# An antibody Fv against a Toprim domain-containing protein

The target is a Toprim domain-containing protein from Euryarchaeota, possibly a single domain of it. All structures and changes in binding described here come from computation, not experiment.

Target sequence: MSIKEDLENALDILNNLKEEEGIIIVEGQKDIESLVKIGIKNKIIAVSKRNIFEVIDSISEKEVIVLTDFDKKGTQLFRRYVTELQSSGKKAITIYYRDLKKYLKRYITQIEQIYPFLKRRDLIEDKSDIIW

Starting Fv: VH: QVQLTESGPGLVAPSQSLSITCTVSGFSLTDYYVHWVRQPPGKGLEWLVVISKKGKTGYNSALKSRLSISKDNSKSQVFLKMNSLQTDDTAMYYCARGRAMRYWGQGTTLTVSS VL: DIELTQSPATLSVTPGDSVSLSCRASQSINTFLHWYQQKSHESPRLLIKYASELESGIPSRFSGSGSGTDFTLSINSVETEDFGMYFCQQNRYLPFTFGGGTKLEIK

Predicted structure:
Amino acid sequence: MSIKEDLENALDILNNLKEEEGIIIVEGQKDIESLVKIGIKNKIIAVSKRNIFEVIDSISEKEVIVLTDFDKKGTQLFRRYVTELQSSGKKAITIYYRDLKKYLKRYITQIEQIYPFLKRRDLIEDKSDIIW
Amino acid sequence: QVQLTESGPGLVAPSQSLSITCTVSGFSLTDYYVHWVRQPPGKGLEWLVVISKKGKTGYNSALKSRLSISKDNSKSQVFLKMNSLQTDDTAMYYCARGRAMRYWGQGTTLTVSS
Amino acid sequence: DIELTQSPATLSVTPGDSVSLSCRASQSINTFLHWYQQKSHESPRLLIKYASELESGIPSRFSGSGSGTDFTLSINSVETEDFGMYFCQQNRYLPFTFGGGTKLEIK
Repeated sequence: MSIKEDLENALDILNNLKEEEGIIIVEGQKDIESLVKIGIKNKIIAVSKRNIFEVIDSISEKEVIVLTDFDKKGTQLFRRYVTELQSSGKKAITIYYRDLKKYLKRYITQIEQIYPFLKRRDLIEDKSDIIW
Repeated sequence: QVQLTESGPGLVAPSQSLSITCTVSGFSLTDYYVHWVRQPPGKGLEWLVVISKKGKTGYNSALKSRLSISKDNSKSQVFLKMNSLQTDDTAMYYCARGRAMRYWGQGTTLTVSS
Repeated sequence: DIELTQSPATLSVTPGDSVSLSCRASQSINTFLHWYQQKSHESPRLLIKYASELESGIPSRFSGSGSGTDFTLSINSVETEDFGMYFCQQNRYLPFTFGGGTKLEIK
């Protein structure tokens, strides 16, 4: 699969994410900034350095989108949050992490890198609200 | 609460034009895509057209010459127009919200008959 | 245009049976494939989005799988309220398209 195909697929995933209604959890503040610059309007919270049960207790939303980093540590954190969210009776939405990682992990490892990666390739404004 | 409600003329003669309105509530048309989809009696679903958050459009290839879509964000209305109606345009017409069509109206029936 | 081919056209089953419905795309649509249920005299209802994500409020006996060109909707232990039409739909490429549908009916 070429880098062009990977990027087209990633952009479509991000456009689908923009229509989700749930809260998004990410690791850090720079991840929030990247997603906001991409056009994500959901509430986004950063969870690094926080107790997982305290974080989950603070979430009133029923649907939670988990977007940790793509490296080994981020993958372990993803699995842990998914497990604990489900145990608390919340819907953990996992398809965006899995698909973004599938198409982007060869190029970047962190959610915060998505916006600058796409911007360097002039892909943000051309795709933000075109038909597809 | 998200709602979409279609309204239209019900019965039209062949060669005339269709104008149907989708009135939405519980969300802003500046935030979501809206589609029109039709279903002839006893048949499957046929996608017709989409209008984006910023008003860009995409059309069914076979029907493009006869279709137009527009919207009025301030009135929360999306408009479908179709020219040169024939009897095989008889169908239920739905509007639906989202890139994956999560929310649908109840539909409005169009009958094209002389 | 991307053609979605659903099979079988009709599936006759007894409540309690487990079934799989197929949707095949004429070219790769990645995971941008959605499943809808439509009962008589009702609007379509989104069941599964993006090939595998179950919509809120849809029973867990429904599941979806696939990517690329081959997609499956599975119903584990069919209930009487599940009978009706099932459509797949792609939104990867304009124009968007629906499959022809599979009718799930009581045997």

Numbering is sequential along each chain. Binder residues are labelled HC (heavy chain) or LC (light chain), and unlabelled residues belong to the target.

The starting design lies across the helix bearing N9, D12, N16 and E19, which it contacts through CDR-L1, CDR-L3, CDR-H3 and LC Y50. Just beyond that helix, LC K49 pairs with E20, while HC R97 and HC R102 pair with E21. Both chains gather around the target's C-terminal tail, D129 to W132, and CDR-L2 runs beside K91 to I95. Each variant is compared with the baseline, the best design up to that point.

## The heavy chain at the C-terminal tail

HC Y33F is predicted to diminish binding sharply. The tyrosine packs against W132 and hydrogen-bonds to the backbone of I130. Phenylalanine keeps the ring without the hydroxyl, but the variant cannot be placed with confidence, so the cause of the drop is uncertain.

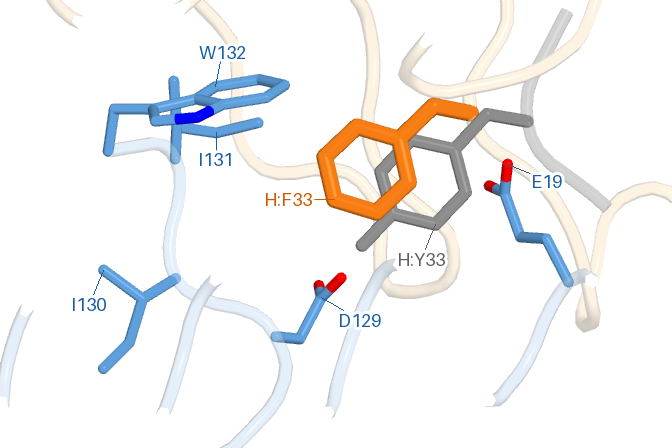
HC Y33F near E19 and D129 to W132, with the old side chain gray, the new one orange and target residues blue. Dashes in these pictures mark polar contacts in a single prediction; a bond that most other predictions lack is treated as absent in the text.

With HC S52H, predicted affinity also falls steeply. The serine in CDR-H2 hydrogen-bonds to D129, and no reliable pose emerges with histidine. A ring may be too large so close to the tail.

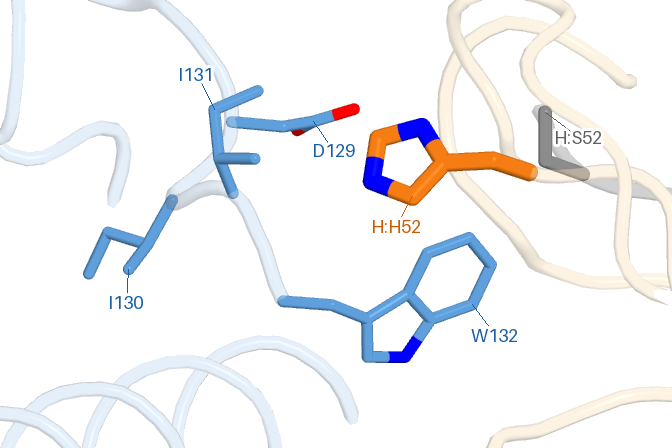
HC S52H beside target residues D129 to W132.

## CDR-L2, the tail and CDR-L1

LC L54D leaves predicted affinity about level. This position hydrogen-bonds to K91 through its backbone both before and after the mutation, and the new carboxylate forms no salt bridge with the lysine. Elsewhere LC L94 adds packing on W132, without clear benefit.

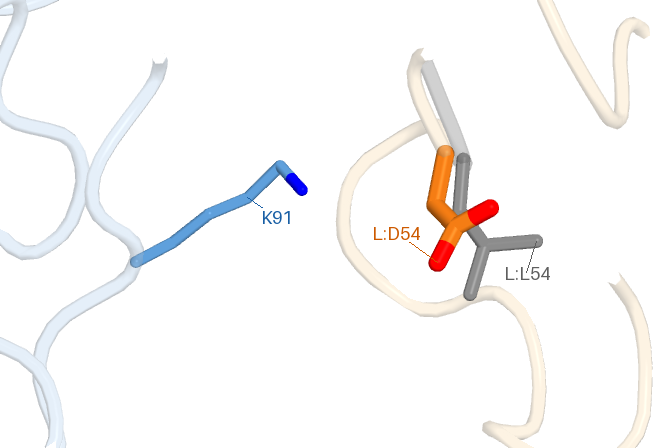
LC L54D and target residue K91.

LC S52N is computed to be highly unfavorable. The serine only grazes I95, and the asparagine variant has no dependable pose. So light a contact does not explain the loss, although the larger amide might crowd this edge.

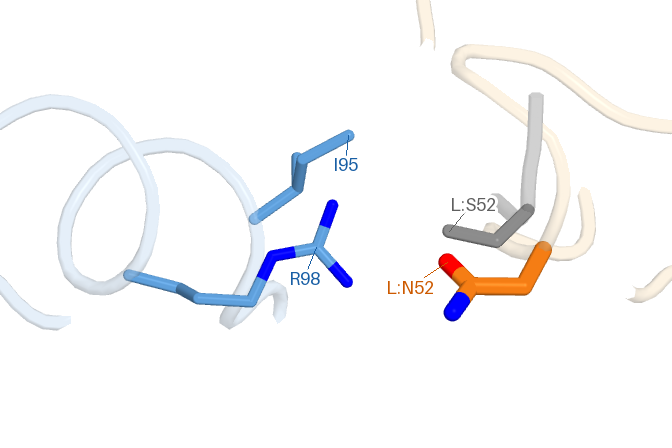
LC S52N near target residues I95 and R98.

Back at the tail, HC S52D makes the Fv much less likely to bind, by the model. It replaces the hydrogen-bond partner of D129 with another acid, and its placement is unresolved. Charge repulsion is plausible, but histidine fares badly too, so the shared explanation may be a need for a small, neutral side chain.

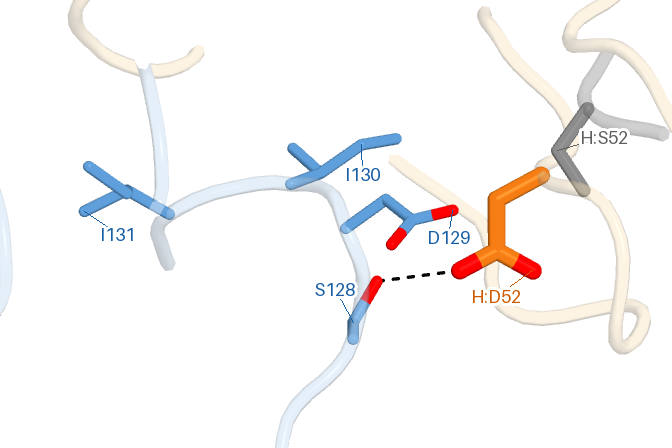
HC S52D beside target residues S128 to I131.

Predicted affinity decreases greatly with LC E55F. The glutamate has only marginal contact with K91, and the phenylalanine variant yields no trustworthy complex. A hydrophobic ring may sit poorly at this polar site, though the contacts cannot establish that.

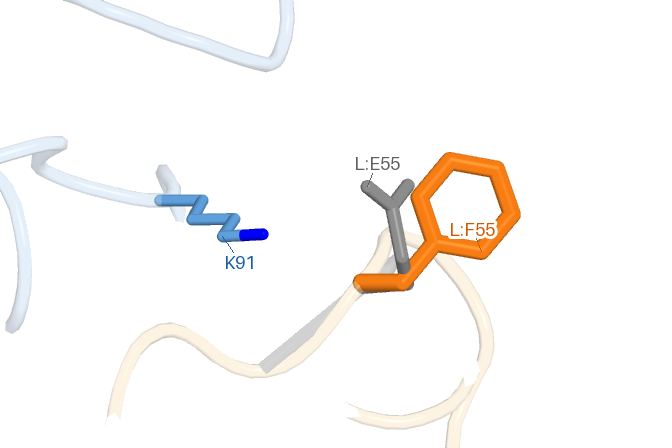
LC E55F and target residue K91.

HC Y33V makes little difference to predicted binding. Valine gives up both the I130 hydrogen bond and the W132 packing, merely brushing E19, while LC S52 gains a hydrogen bond to R98. The tyrosine's contacts thus appear dispensable, and loss of the hydroxyl alone cannot account for the phenylalanine result.

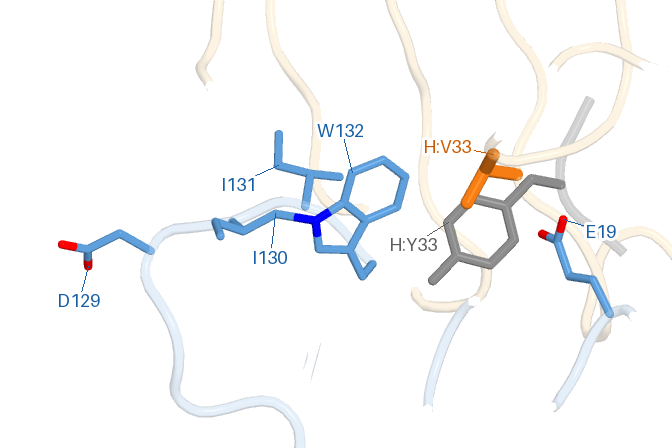
HC Y33V near target residues E19 and D129 to W132.

In CDR-L1, LC N30W is predicted to weaken binding severely. The asparagine hydrogen-bonds to N9 on the helix, and the model finds no convincing pose with tryptophan. The bulky indole is probably a poor substitute for a compact amide here. The starting design remains the baseline.

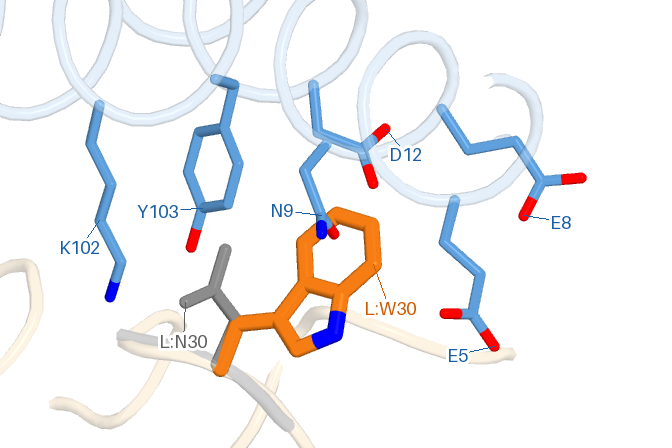
LC N30W, laid onto the earlier design's pose, near target residues E5, E8, N9, D12, K102 and Y103.

## The K91 to I95 segment and the acidic loop

With LC E53Q, predicted affinity rises. The glutamate forms a salt bridge with K91 and packs on I95. Glutamine gives up the bridge, packs on both I93 and I95, and hydrogen-bonds to the backbone of T94. Unlike a carboxylate, its amide can donate a hydrogen bond, and it may be easier to bury beside the isoleucines.

Nearby, LC S52 and the backbone of LC Y50 gain hydrogen bonds to R98. The salt bridge from HC D31 to K41 is lost, as is the backbone bond from LC L54 to K91. This variant becomes the baseline.

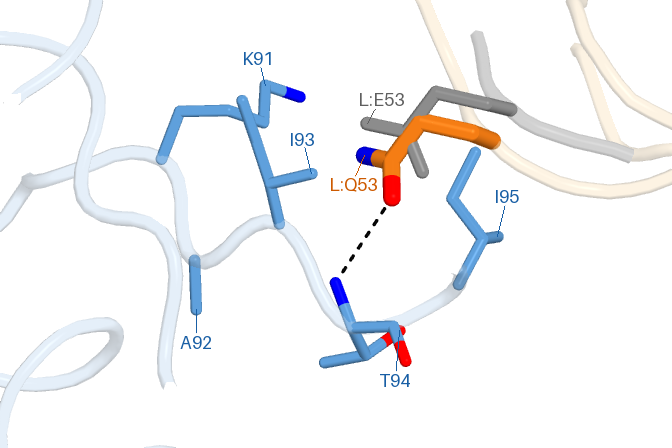
LC E53Q alongside target residues K91 to I95.

HC R97N is computed to be strongly unfavorable. The arginine forms a salt bridge with E21, and the variant lacks a credible pose. Asparagine is shorter and uncharged, which suggests that this acidic loop needs the arginine's reach, its charge or both.

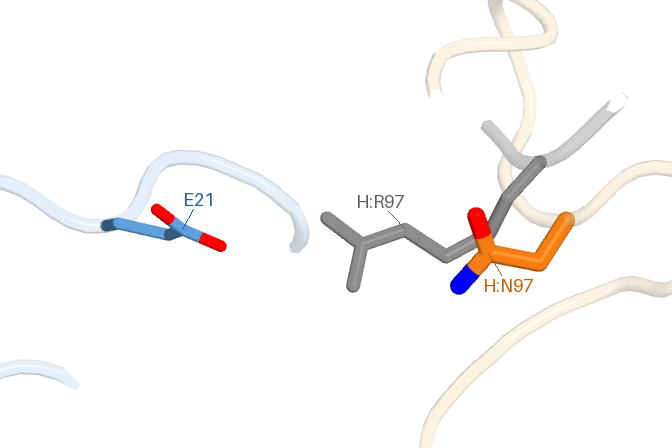
HC R97N and target residue E21.

LC E55Y lowers predicted affinity. Like the glutamate, the tyrosine hardly meets K91, but its neighbors change. LC L54 recovers its backbone bond to K91, while LC Y50 and LC S52 lose their bonds to R98 and LC Q53 stops packing on I93. Both aromatics tried here are unfavorable, perhaps because a ring disturbs the seating of CDR-L2.

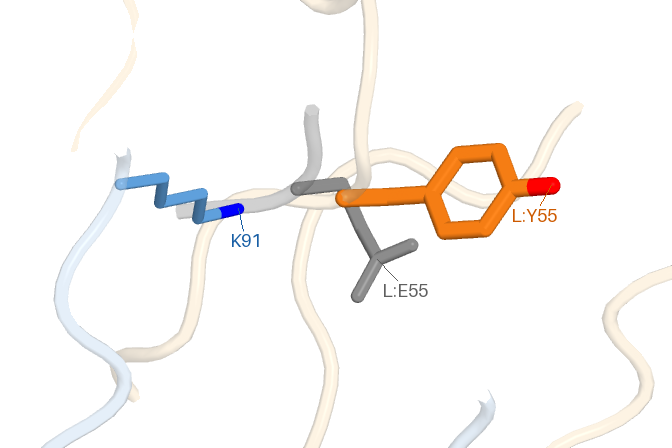
LC E55Y and target residue K91.

## The helix face and K91

LC F32N is predicted to boost binding substantially. Phenylalanine packs on D12 and I13, whereas asparagine hydrogen-bonds to D12. A small donor probably suits that carboxylate better than a nonpolar ring pressed against it.

Changes farther away may contribute: HC D31 regains its bridge to K41, and the backbones of LC L54 and LC E55 bond to K91, although LC Y50 loses its backbone bond to R98. The mutation joins LC E53Q in the baseline.

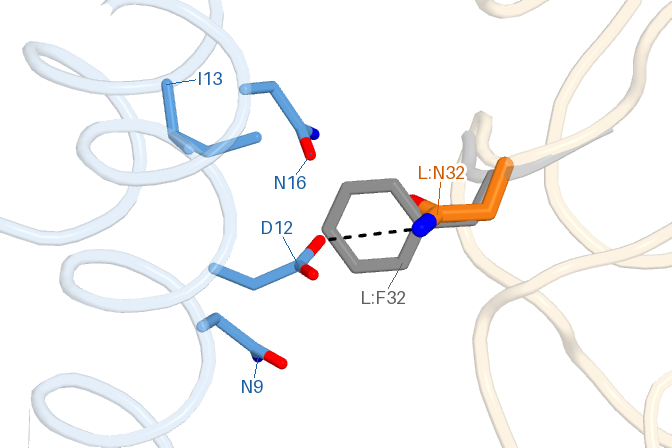
LC F32N facing target residues N9, D12, I13 and N16.

Predicted affinity increases again with LC L54S. Leucine bonds to K91 through its backbone, while serine does so with its side chain. LC E55 loses its backbone bond to K91, but the backbone of HC Y33 gains one to E19, and HC R102 gains salt bridging to E21 and E63.

Aspartate at this position makes only the backbone bond and gives no predicted gain, albeit on an earlier baseline. The benefit may therefore come from the small hydroxyl side chain and the accompanying shifts, more than from removing leucine. LC L54S is carried forward.

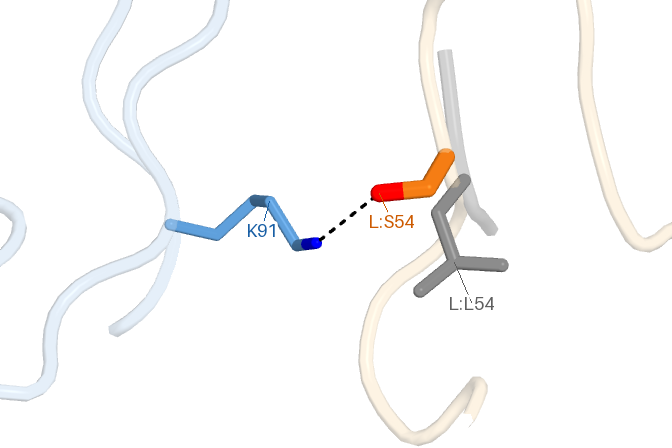
LC L54S and target residue K91.

HC R99K leaves predicted affinity essentially unchanged. Lysine preserves the salt bridge that arginine makes with D12 in this baseline, along with the hydrogen bond to N16, the backbone bond to E19 and the packing on E19 and W132. Packing on N15 is lost, and HC Y33 picks up a hydrogen bond to that residue. Either long, positive side chain seems to serve, and the baseline keeps arginine.

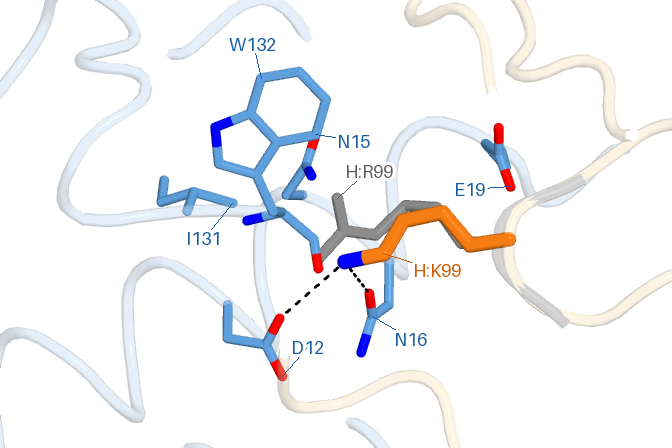
HC R99K among target residues D12, N15, N16, E19, I131 and W132.

## The resulting interface

The best design carries LC F32N + LC E53Q + LC L54S. Its interface is modelled with confidence, and its predicted binding is far stronger than that of the starting Fv.

Final Fv: VH: QVQLTESGPGLVAPSQSLSITCTVSGFSLTDYYVHWVRQPPGKGLEWLVVISKKGKTGYNSALKSRLSISKDNSKSQVFLKMNSLQTDDTAMYYCARGRAMRYWGQGTTLTVSS VL: DIELTQSPATLSVTPGDSVSLSCRASQSINTNLHWYQQKSHESPRLLIKYASQSESGIPSRFSGSGSGTDFTLSINSVETEDFGMYFCQQNRYLPFTFGGGTKLEIK

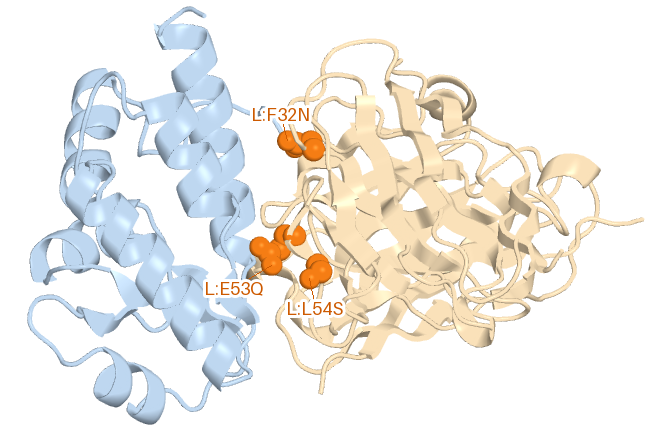
The whole final complex, with the target pale blue, the binder pale orange and side chains that differ from the start shown as orange spheres.

## What the target wants from a binder

Along the helix, the predictions favor compact hydrogen-bonding side chains, with asparagine at LC 30 for N9 and at LC 32 for D12. They also favor positive charge toward the acids: arginine or lysine at HC 99, and arginine at HC 97 for E21. LC K49 and HC R102 supply further salt bridges, though neither is tested by mutation.

Along K91 to I95, the model prefers neutral polar residues. Glutamine at LC 53 packs on the isoleucines while bonding to the target's backbone, and the serines at LC 52 and LC 54 meet R98 and K91.

The tail offers hydrophobic packing, with LC F96 on W132 and LC L94 and HC V50 on I131, all likewise untested. HC 33 accepts tyrosine or valine. Serine is the preferred residue of those tried at HC 52, although its bond to D129 is absent from the final model.

The predictions argue against aromatic rings at LC 30, LC 32 and LC 55, phenylalanine at HC 33, larger replacements for the serine at position 52 of either chain, and a short, neutral residue at HC 97.